The binder covered a largely helical surface on an F-box domain-containing protein from Coffea, where aromatic and aliphatic side chains lay among charged ones. It was a minibinder of 93 residues, and it met this surface mainly through its first and second helices.

Target sequence: MANAQKWSSGTSILSLPTEVLFEVLARVASSSSTDLFRAKLCCKLFNEVSDAKNIYQRVSLDKFEIVPWQKNHKVSSFLKKCRESKNSEALYRKGVVDFFSDKHEDSALENLEEAANSGHADAAYALGIIYIFVGGDEFFPKGMRLLMKSRILKGRVSLCRQKLRALLRMIWVNGSRILCF

Starting binder sequence: RRKKRIKRFLREYRINYFLFFLELLDKFENNDDDDDSEESFEKFLKKPHKEGKKFEKLFEKKLKKPDDDDDDDEEELLKVFIKFLAEFYKRIQ

In silico complex, binder last:
């Protein structure tokens, strides 16, 4: 059952300059995707403004499942918009899933590289390990540099590793069912 | 039928490789060794990396030519996988 947030007539938020409204909705999106979707239901203006690329770039994906996030056509379309808008978490999740699902390896690396370059710590760590795996004179040094850079804060590195381990286990569970022939 | 089983096996190997590699990184970072140099880190990873590189090379060849029915490629991939596990197992203990 969807909960629509009502925006009563008479609020001053509808009179804001467009640029300010974009920033307000971007901050709402980064805090709660649920609240963003509620705002989309309030009126045509919020629906149209919340379709902007900077909104999809900043929306929080905390409420979306990491691995089976492409099973729902509506969710898949939303997450695709996030990736097209350079949402770092969306790029990270897609990159890891694609790399370990034996699909689109080059685009998986591009997604992870873009997320890492935007400052996404989990993506930088995962990319470092993937570069070690790819190896060779080009990628092994890149991987070492990323891993050494990530180790500046050992507590953060441990969290990055835990998140990657959890993501890989989710991918593994789906793969093991195929292998149980 | 064998190609489908090989592709499934390669995907499972890749995931297991990285899960074991994460265990290796846990071991290295939890050893209370104060030598955090790139040289020390590289030395710890040398043999597992060499075996992982061999696997990646064979894996990439298989991805580019999935219809190739060379049984020697399948056996070689399995041998490299076993060597990779052995190198990581030694370091995790």
């Amino acid at each position: 059952m969807a909960n629509a947030q009502k925006w009563s007539s008479g609020t001053s938020i509808l009179s804001l300059p467009t640029e300010v409204l974009f920033e307000v909705l971007a901050r709402v999106a980064s805090s709660s995707s649920t609240d963003l979707f509620r705002a989309k239901l309030c009126c045509k203006l919020f629906n149209e403004v919340s379709d902007a690329k900077n909104i999809y770039q900043r929306v929080s994906l905390d409420k979306f499942e990491i691995v089976p996030w492409q099973k729902n056509h509506k969710v898949s379309s939303f997450l695709k918009k996030c990736r097209e808008s350079k949402n770092s978490e969306a790029l990270y999740r897609k990159g890891v899933v694609d790399f370990f699902s034996d699909k689109h390896e080059d685009s998986a690396l591009e997604n992870l590289e873009e997320a890492a370059n935007s400052g996404h710590a989990d993506a930088a760590y995962a990319l470092g390990i993937i570069y070690i795996f790819v190896g060779g004179d080009e990628f092994f040094p890149k991987g070492m540099r990323l891993l050494m850079k990530s180790r500046i804060l050992k507590g953060r590195v441990s969290l990055c590793r835990q998140k990657l381990r959890a993501l890989l286990r989710m991918i593994w569970v789906n793969g093991s069912r195929i292998l149980c022939f | 039928r064998r190609k489908k089983r090989i592709k499934r096996f390669l995907r499972e190997y890749r995931i297991n490789y990285f899960l074991f590699f994460l265990e290796l990184l846990d071991k290295f970072e939890n050893n209370d060794d104060d030598d955090d140099s790139e040289e020390s880190f590289e030395k710890f990873l040398k043999k597992p990396h060499k075996e992982g590189k061999k696997f990646e090379k064979l894996f990439e060849k298989k991805l580019k030519k999935p219809d190739d029915d060379d049984d020697d490629d399948e056996e070689e991939l399995l041998k490299v996988f076993i060597k990779f596990l052995a190198e990581f197992y030694k370091r995790i203990q």

All structures and outcomes described here were computed, so they are predictions of binding and not measurements. Each round introduced one or more mutations into the parent sequence, the best design up to that point, and was judged against it.

Round 1 combined N16Q and L25E in the first helix with H49R in the second, and produced a better predicted binder. Leu25 had packed against the target's Ile129. Glu25 kept that contact, reached Leu147, and added a hydrogen bond to Tyr125 and a salt bridge to Arg161, a good chemical match for a site with both nonpolar and polar groups. Arg49, like the histidine before it, touched the target's Phe140 and hydrogen-bonded to the backbone of Ile132, but it also packed against Ile132. Gln16 only grazed the target's Trp172, on which Asn16 had rested. No single mutation could be credited, and all three entered the parent sequence.

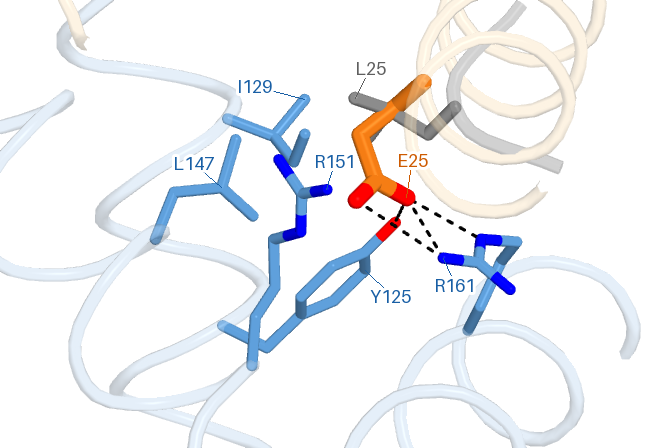
L25E is shown with the target's Tyr125, Ile129 and Arg161, with the old side chain in gray, the new one in orange and target residues in blue. The close-ups each come from a single predicted structure, whose polar contacts are dashed; the discussion ignores those that don't recur across predictions.

In round 2, E74D in the third helix was favored by the calculation and was retained. Neither glutamate nor the shorter aspartate made a lasting contact with the target, so the contacts did not explain the gain.

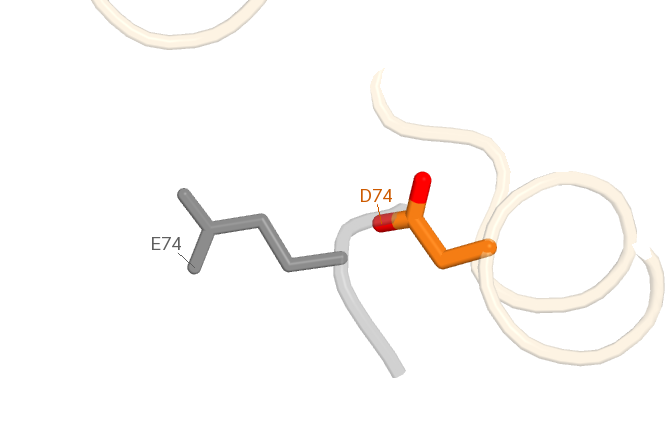
E74D is shown with the old binder laid onto the new pose and no target residue close enough to draw.

Round 3 tested F41Q in the second helix, which was computed to be highly unfavorable. Phe41 had lain against the target's Met144, Leu147 and Met148, and glutamine reached only the first two. Placing a polar amide on this greasy patch probably accounted for the penalty. The parent sequence kept its phenylalanine.

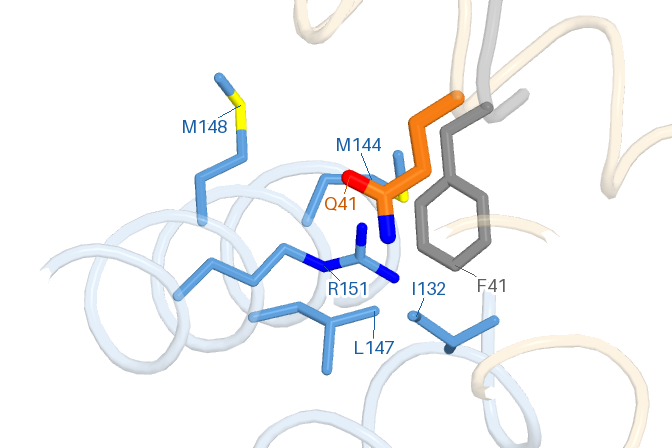
F41Q is shown with the target's Met144, Leu147 and Met148.

Y17M, the first-helix mutation of round 4, was expected to help and was carried forward. Both tyrosine and methionine packed against the target's Phe133. With methionine present, the binder's Phe21 also reached that ring, while Glu56 lost touch with it. Farther away, the binder's Glu29 gained contacts with Arg151 and Lys154. The slimmer, flexible side chain may have allowed the helix to settle more closely around Phe133.

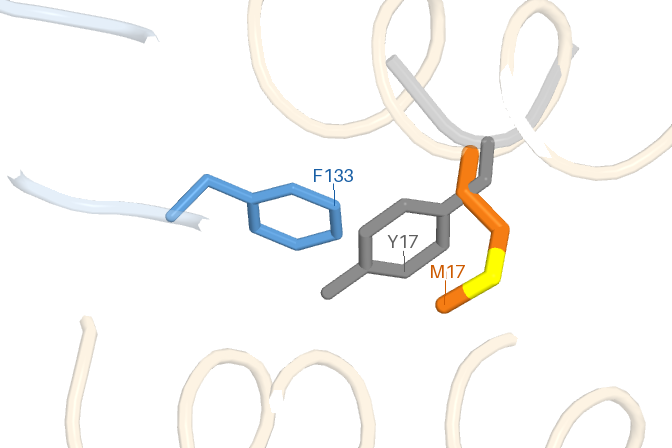
Y17M is shown beside the target's Phe133.

Round 5 introduced F18T and gave a poorer predicted binder. From the first helix, Phe18 had filled a hydrophobic site formed by the target's Phe100, Ile129, Ile130, Phe133 and Val134. Threonine touched only Phe100 and Leu168, and was presumably too small and polar to replace the ring. The mutation was discarded.

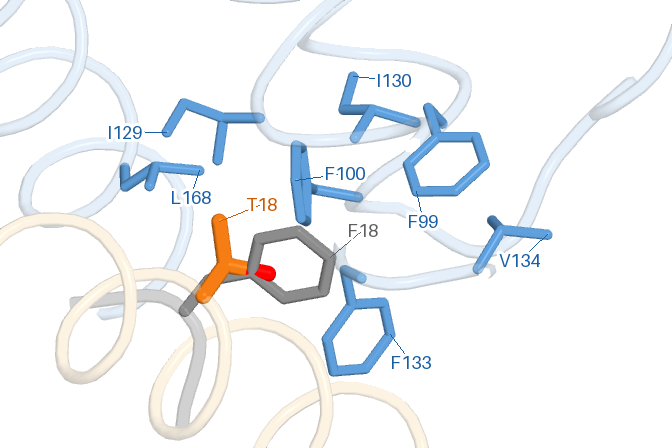
F18T is shown among the target's Phe100, Ile129, Ile130, Phe133, Val134 and Leu168.

The calculation disfavored Q16V in round 6, and glutamine stayed. Valine packed against the target's Trp172, which Gln16 had hardly reached, so an added contact did not guarantee an improvement. Elsewhere, the binder's Lys53 lost its salt bridge to Asp137, and Phe18 and Glu56 lost contact with Val134. These losses may have outweighed the gain, as might valine's weaker preference for a helix.

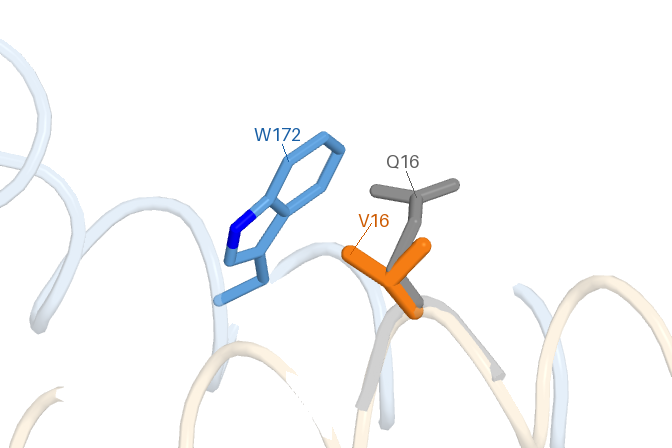
Q16V is shown beside the target's Trp172.

In round 7, E23K was expected to hurt binding severely and was not adopted. Glu23, in the first helix, had formed a salt bridge with the target's Arg165, whereas lysine found no stable partner. The charge reversal removed an attraction and probably introduced repulsion along this arginine-rich part of the target.

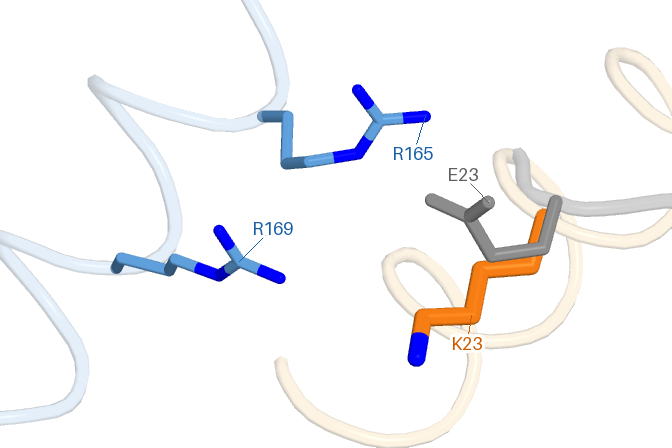
E23K is shown with the target's Arg165 and Arg169.

Round 8 tried F41L, which the calculation treated as essentially neutral, so the parent sequence was unchanged. Leucine touched the target's Met144 and Leu147 but missed Met148, just as glutamine had. Since the two replacements reached the same residues yet fared very differently, hydrophobic character seemed to matter more here than an aromatic ring or the contact with Met148.

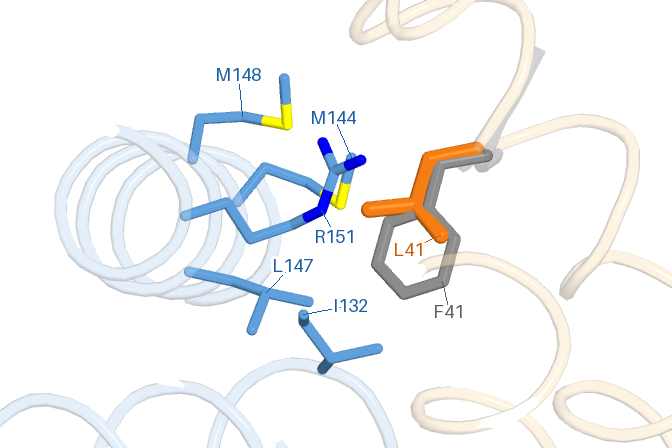
F41L is shown with the target's Met144, Leu147 and Met148.

L19I, made in the first helix in round 9, was computed to be favorable and joined the parent sequence. Leu19 had touched the target's Arg165, Leu168 and Arg169, while isoleucine touched only the nonpolar Leu168. Nearby, the binder's Glu12 gained a backbone hydrogen bond to Trp172, and Phe18 exchanged a contact with Ile129 for one with Phe99. Branching closer to the backbone may have seated the helix a little differently, although the contacts gave no definite cause.

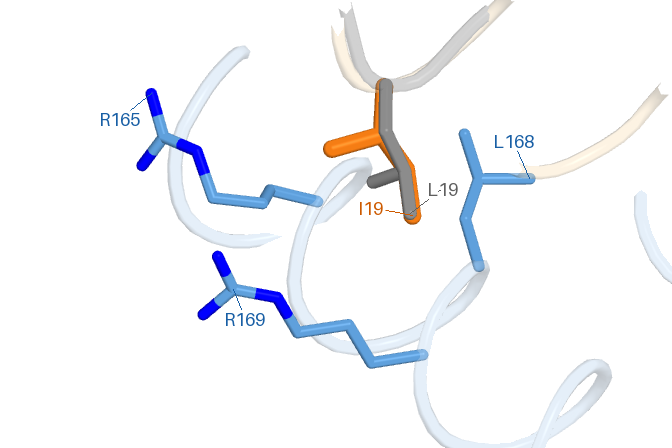
L19I is shown with the target's Arg165, Leu168 and Arg169.

Round 10 brought together F28Y, F41N and R49K, yielding a much poorer predicted binder that was set aside. The variant could not be placed reliably on the target, so only the original contacts could be read. Phe28, in the first helix, had packed against the target's Arg151, and Phe41 had covered the methionine patch. Arg49 had bonded to the backbone of Ile132, packed against Phe133 and Phe140, and paired with Asp137. An amide at position 41 recalled round 3, but its effect could not be separated from the others.

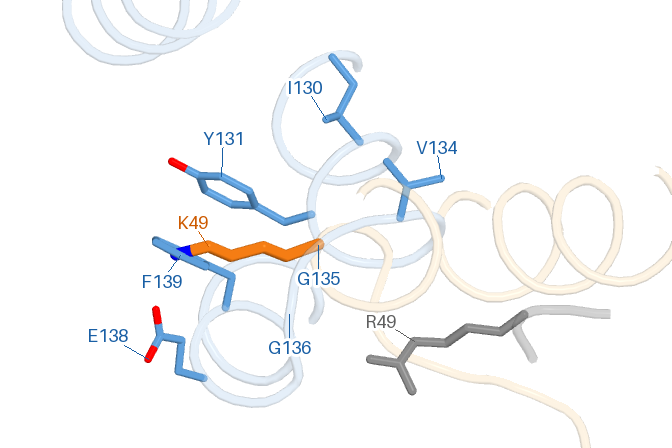
R49K is shown with the variant laid onto the earlier design's pose, near the target's Ile130, Tyr131, Val134 and Glu138.

In round 11, K46Y in the second helix was strongly disfavored by the calculation, and lysine was kept. Neither side chain held a contact with the target. The binder's Glu12 and Arg14 lost their hydrogen bonds to Trp172 and Phe99, but the contacts did not reveal why this mutation should cost so much.

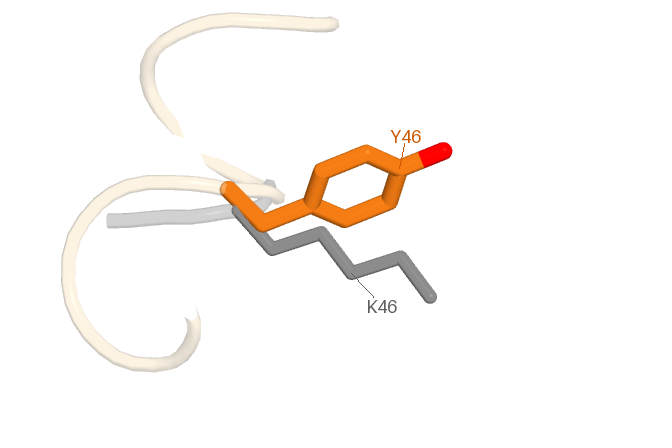
K46Y is shown with no target residue near enough to draw.

The combination of E29K, E42L and L63N in round 12 was computed to be very unfavorable and was dropped. Its position on the target was too uncertain to interpret. In the parent sequence, Glu29 had touched the target's Val157 and formed a salt bridge with Arg161, while Glu42 and Leu63 in the second helix had rested on Phe140 and Asp102, respectively. Lysine beside Arg161 was a plausible liability, though it was never tested alone.

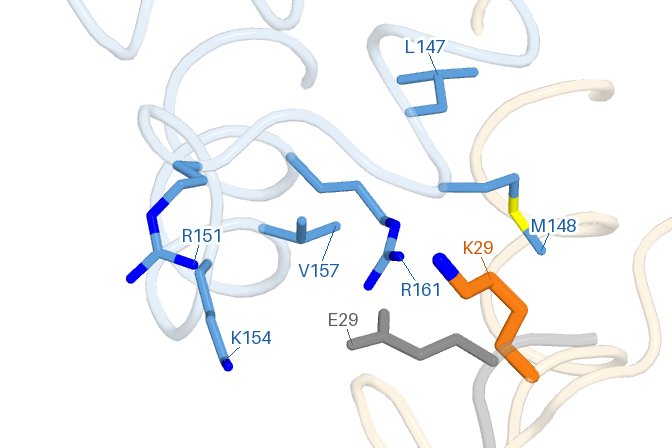
E29K is shown with the target's Arg151, Lys154, Val157 and Arg161.

Round 13 applied F18M, E25Y and F28T, which together were expected to hurt greatly and were not retained. No dependable arrangement of the complex emerged. The mutations removed the ring that had filled the target's hydrophobic site, the carboxylate that had engaged Tyr125 and Arg161, and the ring that had lain against Arg151. Any of these losses could have contributed.

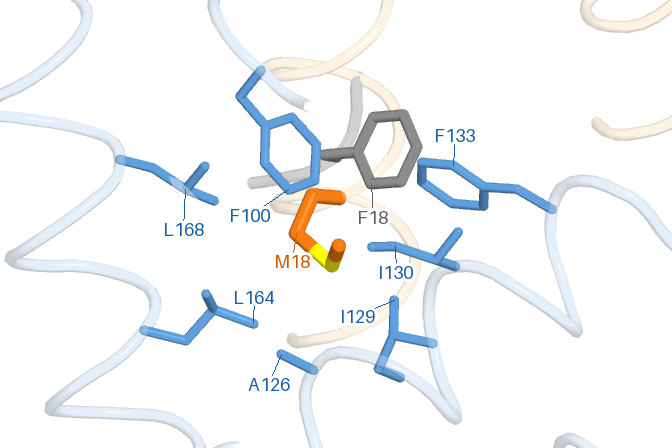
F18M is shown among the target's Phe100, Ile129, Ile130, Phe133 and Leu168.

Round 14 repeated F18T in the parent sequence that now carried Ile19, and the calculation again disfavored it. Phe18 had contacted the target's Phe99, Phe100, Ile130, Phe133 and Val134, whereas threonine once more reached only Phe100 and Leu168. The binder's Tyr13 and Arg14 gained contacts with Phe133, apparently without making up for the missing ring. Phenylalanine remained.

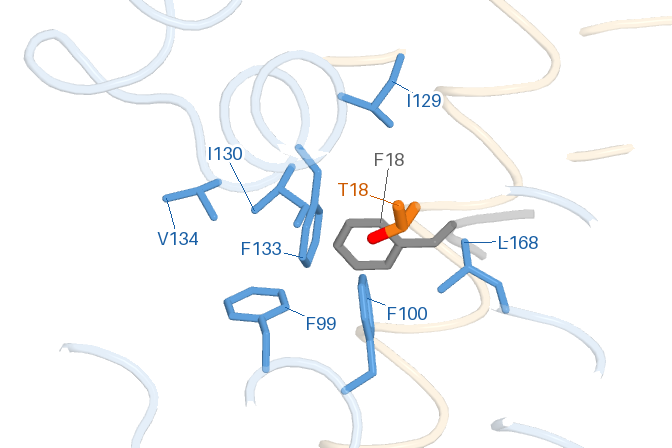
F18T is shown with the target's Phe99, Phe100, Ile130, Phe133, Val134 and Leu168.

In round 15, R14L, E23Y and I82M made a far poorer predicted binder and were rejected. The variant had no trustworthy placement on the target. Arg14, in the first helix, had hydrogen-bonded to the backbone of the target's Phe99 and formed a salt bridge with Glu105, and Glu23 had paired with Arg165. Ile82, in the third helix, had made no persistent contact. Losing both charged side chains was a likely cause, but their shares could not be assigned.

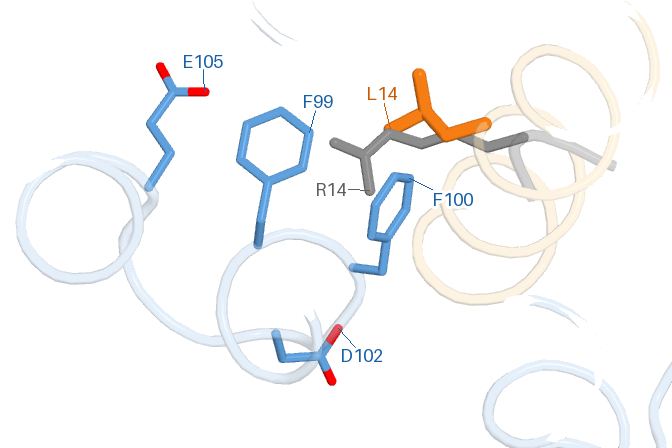
R14L is shown with the target's Phe99, Phe100, Asp102 and Glu105.

The best design was the one obtained in round 9, carrying N16Q, Y17M, L19I, L25E, H49R and E74D. It was a far better predicted binder than the starting design, and its interface was modelled with confidence.

Final binder sequence: RRKKRIKRFLREYRIQMFIFFLELEDKFENNDDDDDSEESFEKFLKKPRKEGKKFEKLFEKKLKKPDDDDDDDDEELLKVFIKFLAEFYKRIQ

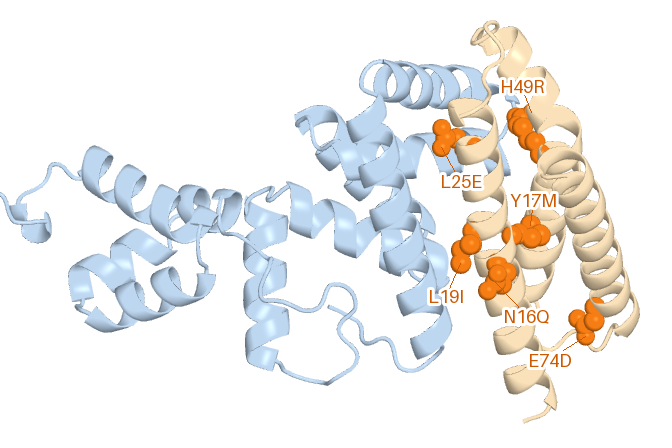
The whole final complex is shown with the target in pale blue, the binder in pale orange and the side chains that differ from the start as orange spheres.

Taken together, the predictions favored a hydrophobic center on the binder's first helix. Phe18 supplied a large ring for the site around the target's Phe100 and Phe133, supported by Ile15, Phe21 and Leu22. Methionine was preferred to tyrosine at position 17, and isoleucine to leucine at 19. On the second helix, position 41 called for a nonpolar side chain, either phenylalanine or leucine, against the target's Met144 and Leu147.

Around this center, the favored design matched the target's charges. Its Glu23 faced Arg165, and its Glu25, Asp26 and Glu29 faced Arg161, while its Arg14 paired with Glu105 and its Arg49 and Lys53 with Asp137. Of these, only position 23 was tested alone. The calculations argued against a positive charge there, a small polar residue at 18 and a polar amide at 41. For less evident reasons, they also disfavored valine at 16 and tyrosine at 46, and preferred aspartate to glutamate at 74.